The target was a putative bacterial HTH-type transcriptional regulator, represented by this sequence: MAPKATRVTNRIRALRAAAGGMTQAGLAERLGVTRQTVIAIEQGRYSPSLELAFQIARIFEQPLDTVFQYDEG

The starting binder was an antibody Fv, with its heavy chain (HC) and light chain (LC) each numbered sequentially: VH: QVQLVQSGAEVKKPGASVKVSCKASGYIFTWSQLHWVRQAPGQGLEWMGRIEPAVGITKYAPRLQDRVTMTRDTSTSTVYMELSSLRSEDTAVYYCARFTLGPKAYWGQGTTVTVSS VL: DVVMTQSPLSLPVTLGQPASISCKSSQSVLFDPDITLLNWFQQRPGQSPRRLIYWASKRDSGVPDRFSGSGSGTDFTLKISRVEAEDVGVYYCMQMLHSPYTFGQGTRLEIK

Predicted structure:
């Protein structure tokens, strides 16, 4: 498992499961990004742009801070 | 407002196929999965499967996977469920449903399918 | 398949009194500490089902606060604090962690 590159954490994998087993490819298609971009975000390799983060929250119909958190250390 | 409007009632002979449609409106069609659930007369609910409209990826209940096909048409915001090799046990009301993580889940009005000799 | 077992299957209740419905799963439906993939649905006579509760305890929009869900892992409860005439119908729990997704048998709520 690659080391984290950002202190922004997320619950995207959990939310995809709760959405009836949404795939990473399906989320990528909804966002207009690559599947590899979704994987990288889920793994915490970088934080998405603010616009992309809001789009993800809108897709899951959840508040932004339910989807993304900041790890203070 | 979110609506799921299903095609009308069907009467079929054993061995035939049925294709039920579910037209979605009031939300971004490709952003939510659609599920199919059926209910035989006087019985409980049975999950049949679901489709991701964005990519067309499906997951079916194993006991139906040989006979069920779910497809979508993004240009008309419509999902289809086709059940083949019909038996009398397939007599049921068929529902499409959008189970969201947000504040509301939505169900279609149901489509009665009757399989009789 | 995960078996969802509801009790009671028939629940006569006096108007204004509380009601409680149990749902037990044969396997845990806990996905992570904050997400339990357990839903509750209400089906009024002659109508499509309606979701009441998702993630074991969160109410859908428009669901009255007299409905509440609780439980963890394998044992879940739907409570109605004061039953009203409009609550007549069949209540189903549903798990959405393990494919195929499965419903309980249903609990028929009736007014005495």
């Amino acid at each position: 498992m690659a080391p984290k590159a950002t202190r922004v954490t997320n619950r995207i994998r959990a939310l995809r499961a709760a959405a009836g087993g949404m795939t990473q490819a399906g989320l990528a298609e909804r966002l207009g990004v690559t599947r590899q971009t979704v994987i990288a975000i889920e793994q915490g390799r970088y934080s998405p742009s603010l616009e992309l983060a809001f789009q993800i929250a809108r897709i899951f119909e959840q508040p932004l801070d339910t989807v993304f958190q900041y790890d203070e250390g | 407002q979110v609506q799921l409007v299903q095609s009308g009632a069907e009467v079929k002979k054993p061995g035939a196929s049925v294709k039920v449609s579910c037209k979605a409106s009031g939300y971004i069609f490709t952003w939510s999965q659609l599920h199919w659930v059926r209910q035989a007369p006087g019985q409980g609910l049975e999950w049949m499967g679901r489709i991701e409209p964005a990519v067309g990826i499906t997951k079916y209940a194993p006991r139906l996977q040989d006979r069920v096909t779910m497809t979508r048409d993004t240009s008309t915001s419509t999902v289809y469920m086709e059940l083949s090799s019909l038996r009398s046990e397939d007599t049921a009301v068929y529902y499409c449903a959008r189970f969201t993580l947000g504040p509301k889940a939505y169900w279609g009005q149901g489509t009665t399918v009757t399989v009789s000799s | 398949d995960v078996v969802m077992t509801q009790s009671p299957l028939s629940l006569p209740v006096t108007l204004g009194q509380p009601a409680s419905i149990s749902c037990k799963s044969s396997q845990s439906v806990l996905f992570d500490p904050d997400i339990t993939l357990l839903n509750w649905f209400q089906q009024r006579p002659g109508q499509s089902p309606r979701r009441l509760i998702y993630w074991a305890s969160k109410r859908d929009s428009g669901v009255p606060d007299r409905f509440s869900g609780s439980g963890s892992g394998t044992d879940f409860t739907l409570k109605i604090s004061r039953v009203e005439a409009e609550d007549v119908g069949v209540y189903y729990c549903m798990q959405m962690l393990h494919s195929p997704y499965t419903f309980g048998q249903g609990t028929r709520l009736e007014i005495k």

All structures and binding effects described here were computed and would need to be confirmed by experiment.

According to the model, the first mutation, F to L at HC position 99, likely had no effect on binding. Neither side chain at this CDR-H3 position kept a stable contact with the target. Hydrogen bonds shifted elsewhere, with HC Q33 gaining one to the backbone of target A19 while HC R50 lost its bond to target G21 and HC E52 its bonds to target T23. The starting design remained the template, the best design so far and the basis for the next variant.

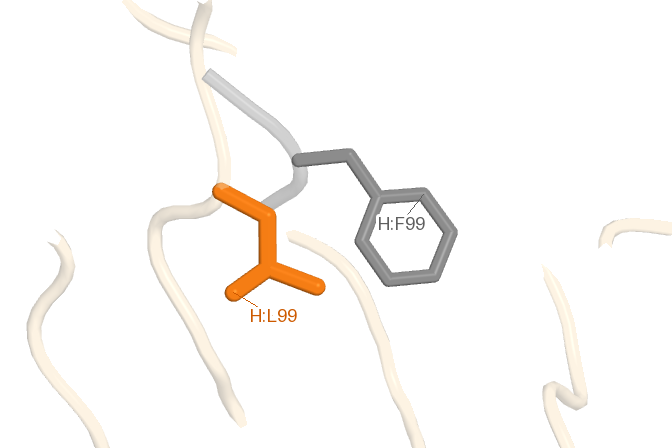
F to L at HC position 99, with the old side chain in gray and the new in orange; target residues, otherwise blue, are too distant to be drawn. The close-ups each come from a single predicted structure, whose polar contacts are dashed; the discussion ignores those that don't recur across predictions.

Carrying D to F at LC position 34, the binder was predicted to bind much like the template. In CDR-L1, the aspartate had formed a salt bridge with target R11. Phenylalanine still lay against that arginine but could not pair with its charge, and the bridge from LC D32 also disappeared. These charge pairs thus seemed dispensable, or offset by the ring's packing. The mutation was not retained.

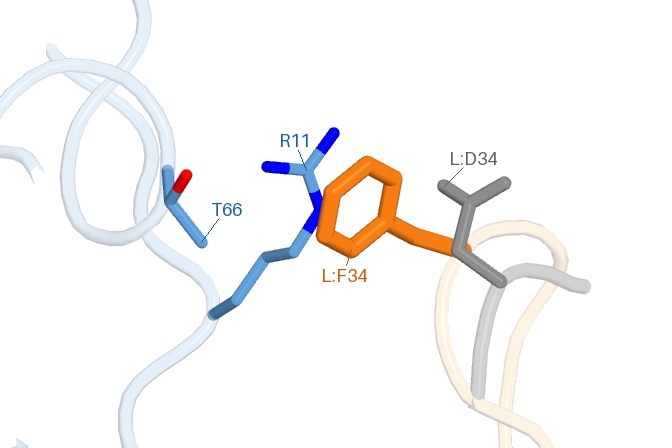
D to F at LC position 34, with target R11 and T66.

The complex between the target and the variant with G to D at HC position 102 was predicted to be weaker than that of the template. The backbone of this CDR-H3 glycine had hydrogen-bonded to target E61. The variant could not be placed reliably and was discarded. An added carboxylate may have repelled that glutamate or strained the loop.

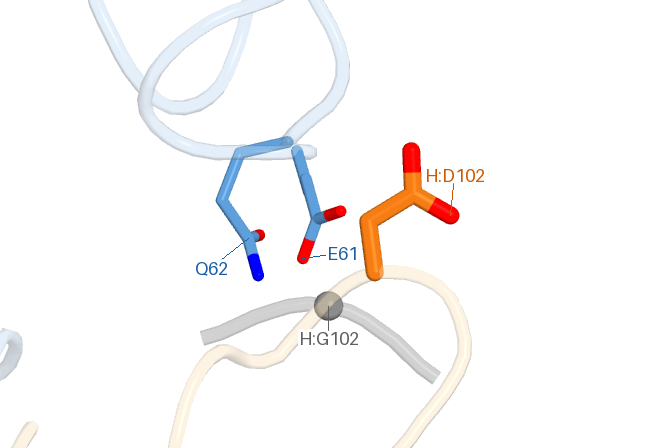
G to D at HC position 102, overlaid on the template's pose, with target E61 and Q62.

The model indicated that L to P at HC position 101 likely enhanced binding. Like leucine, proline nestled against target L15, A18, A19 and F60 and made a backbone hydrogen bond to target Q62. The unchanged contacts did not explain the gain, although proline may have stiffened CDR-H3 in a shape suited to this nonpolar patch. This variant became the template.

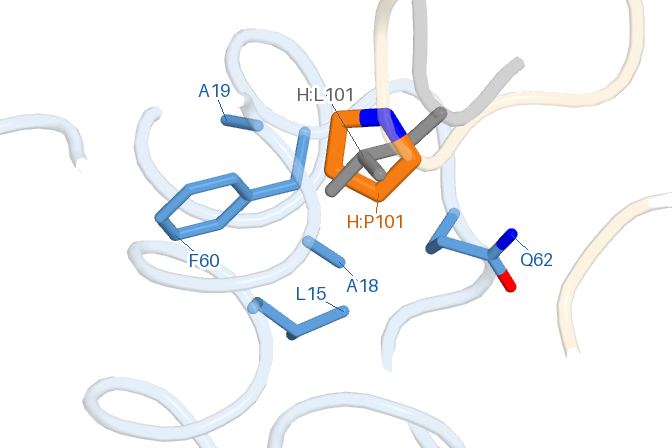
L to P at HC position 101, with target L15, A18, A19, F60 and Q62.

With F to L at HC position 99 introduced into the new template, the binder was expected to bind about as well as before. Phenylalanine only grazed target A19, and leucine brushed target A18 and A19, so both probably contributed little. The template was kept.

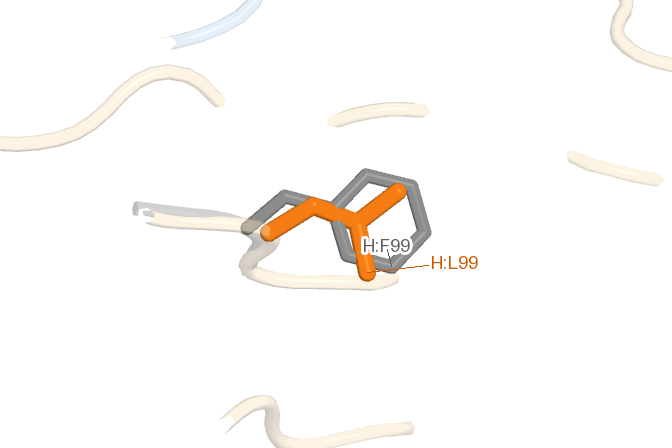
F to L at HC position 99, with no target residue near enough to be drawn.

The variant with Y to F at LC position 54 formed a complex modelled to be about as tight as the template's. Either ring at this framework position made only glancing contact with target Q62, suggesting that the hydroxyl was unimportant. The mutation was not carried forward.

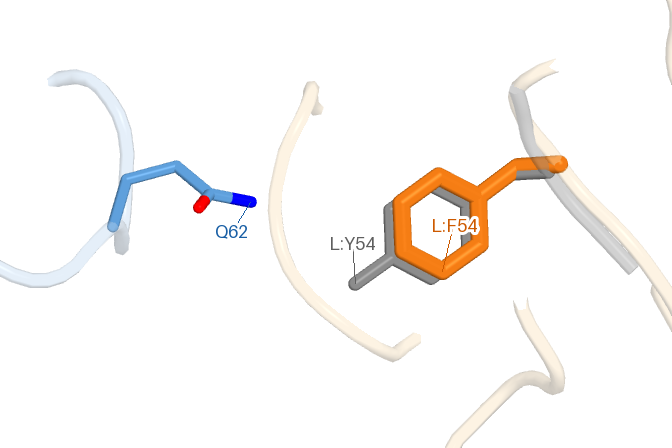
Y to F at LC position 54, with target Q62.

By the model's estimate, E to P at HC position 52 greatly diminished binding. This CDR-H2 glutamate had rested against target M22 and T23, hydrogen-bonded to the backbone and side chain of the latter, and formed a salt bridge with target R30. No dependable pose emerged for the variant, which was dropped. Proline could not supply those polar interactions and may also have distorted the loop.

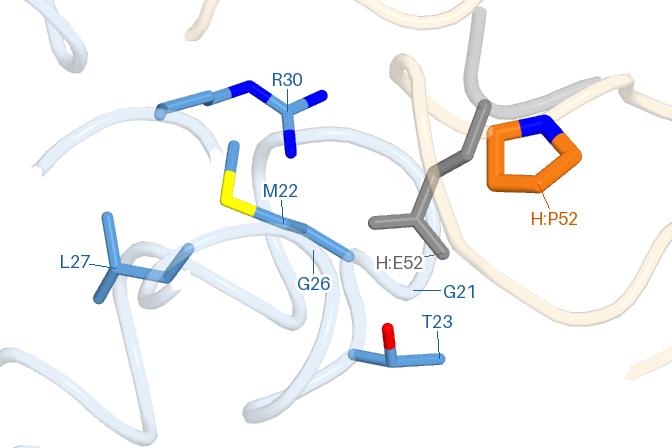
E to P at HC position 52, overlaid on the template's pose, with target residues including M22, T23 and R30.

Bearing A to K at HC position 54, the binder was predicted to bind far worse than the template. The small CDR-H2 alanine had fitted against target E29 and R30 on a helix. The variant's binding mode was uncertain, but a long, positive side chain plausibly crowded the helix or was repelled by the arginine. Alanine was kept.

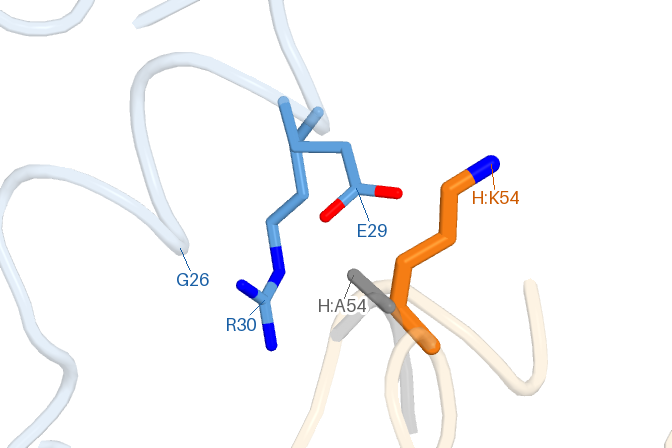
A to K at HC position 54, with target G26, E29 and R30.

The complex formed by the variant with W to Y at HC position 31 was computed to be roughly as stable as the template's. In CDR-H1, tryptophan had covered target R30, R58 and I59 and made a backbone hydrogen bond to target R30. Tyrosine gave up target R30 but kept the other two partners and hydrogen-bonded to target R58, apparently an even exchange. The template did not change.

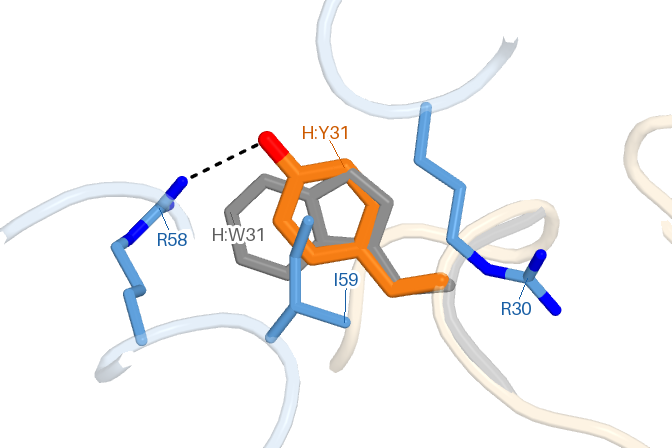
W to Y at HC position 31, with target R30, R58 and I59.

The model suggested that E to W at HC position 52 sharply reduced binding. The variant had no well-defined placement and was set aside. The bulky indole may have been hard to accommodate, but the similar result with proline pointed to a shared cause, the loss of a flexible acidic side chain that fitted among target M22, T23 and R30.

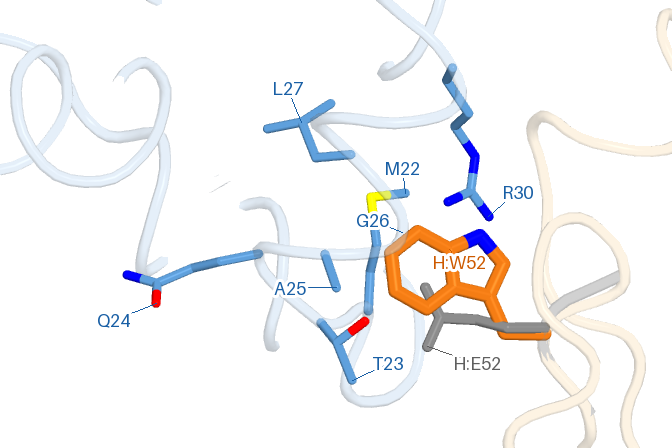
E to W at HC position 52, overlaid on the template's pose, with target residues including M22, T23, G26 and R30.

Carrying I to D at HC position 57, the binder was predicted to bind far better than the template. Both residues at this CDR-H2 position lay against target T23, and no new hydrogen bond or salt bridge accounted for the large gain. A small polar side chain may simply have suited the threonine's surroundings better than a hydrophobic one. The variant became the template, with HC P101 retained.

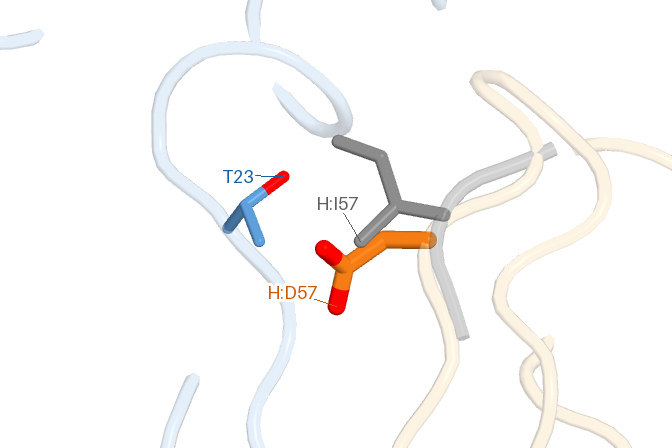
I to D at HC position 57, with target T23.

The complex between the target and the variant with F to A at LC position 31 was predicted to be tighter than the template's. The CDR-L1 phenylalanine had spanned target R13, A14 and A17, whereas alanine reached only target A14. However, LC D32 now settled against target R11 and A14, and HC Q33 against target G20, although HC G102 lost a backbone hydrogen bond with target F60. Removing the ring may have let neighbouring residues sit closer. This variant became the template.

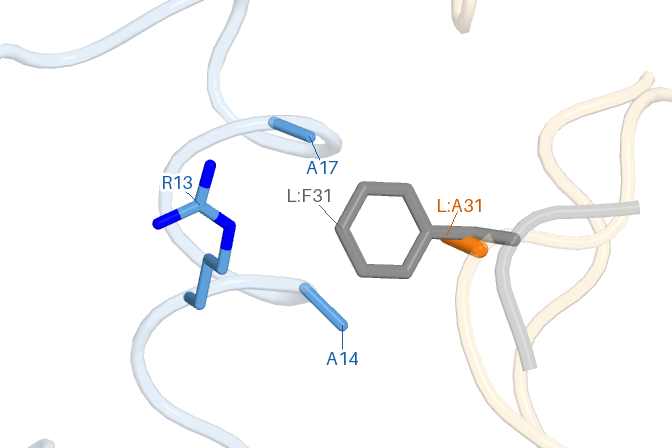
F to A at LC position 31, with target R13, A14 and A17.

In this background, the model indicated that F to L at HC position 99 likely left binding unchanged. Leucine again only skimmed target A18 and A19, where phenylalanine had skimmed the latter, and HC P101 lost contact with target F60 at no evident cost. Phenylalanine was kept.

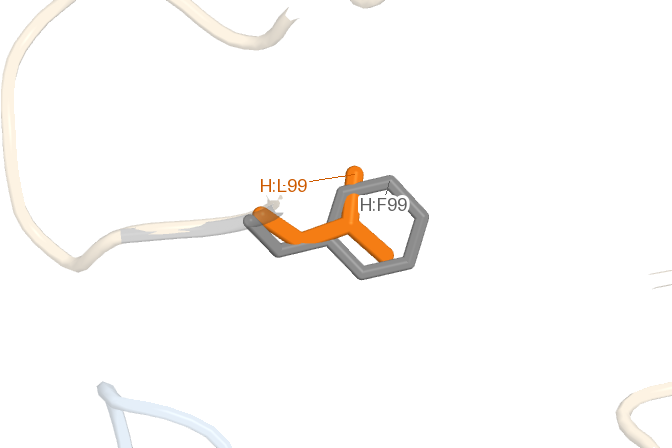
F to L at HC position 99, with no target residue close enough to appear.

With R to L at HC position 50, the binder was expected to bind worse than the template. The CDR-H2 arginine had hydrogen-bonded to the backbone of target G20 and G21, while leucine merely touched target G20. HC E52 also lost its contact with target M22 and its hydrogen bonds to target T23. New interactions, including a bond from HC K59 to the backbone of target G20, apparently did not make up for the disrupted polar network. The mutation was rejected.

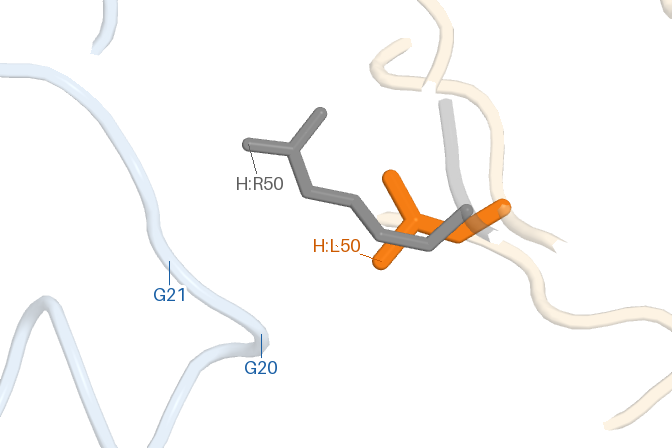
R to L at HC position 50, with target G20 and G21.

The variant with Y to S at LC position 54 gave a complex modelled to be about as tight as the template's. Serine lost the tyrosine's marginal contact with target Q62, and HC P101 no longer met target F60. As with phenylalanine, the result suggested that this framework position mattered little, and the template was retained.

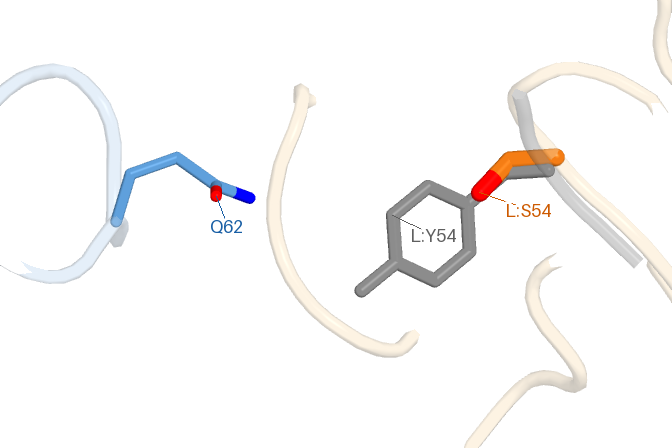
Y to S at LC position 54, with target Q62.

The best design combined L to P at HC position 101, I to D at HC position 57 and F to A at LC position 31. It had a confidently modelled interface and was predicted to bind far better than the starting design. Its sequence was: VH: QVQLVQSGAEVKKPGASVKVSCKASGYIFTWSQLHWVRQAPGQGLEWMGRIEPAVGDTKYAPRLQDRVTMTRDTSTSTVYMELSSLRSEDTAVYYCARFTPGPKAYWGQGTTVTVSS VL: DVVMTQSPLSLPVTLGQPASISCKSSQSVLADPDITLLNWFQQRPGQSPRRLIYWASKRDSGVPDRFSGSGSGTDFTLKISRVEAEDVGVYYCMQMLHSPYTFGQGTRLEIK

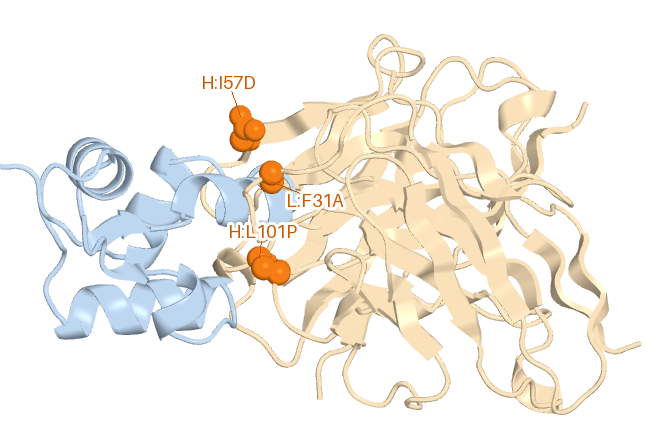
The whole final complex, with the target in pale blue, the binder in pale orange and the side chains that differ from the start as orange spheres.

Overall, the predictions favored polar partners for the target loop from G20 to T23, namely arginine at HC position 50 to donate hydrogen bonds to its backbone, glutamate at HC position 52 and aspartate at HC position 57. They preferred proline at HC position 101 against the nonpolar patch around target A18 and A19, glycine at HC position 102, and alanine at HC position 54 and LC position 31 beside the target's helices. Either tryptophan or tyrosine served at HC position 31, against target R58 and I59. HC R98 and T100 engaged target E61, and LC I35, L37 and W55 added packing, although none of these was varied. HC position 99 and LC positions 34 and 54 tolerated the mutations tried. The predictions argued against proline or tryptophan at HC position 52, lysine at HC position 54, leucine at HC position 50, and aspartate at HC position 102 next to target E61.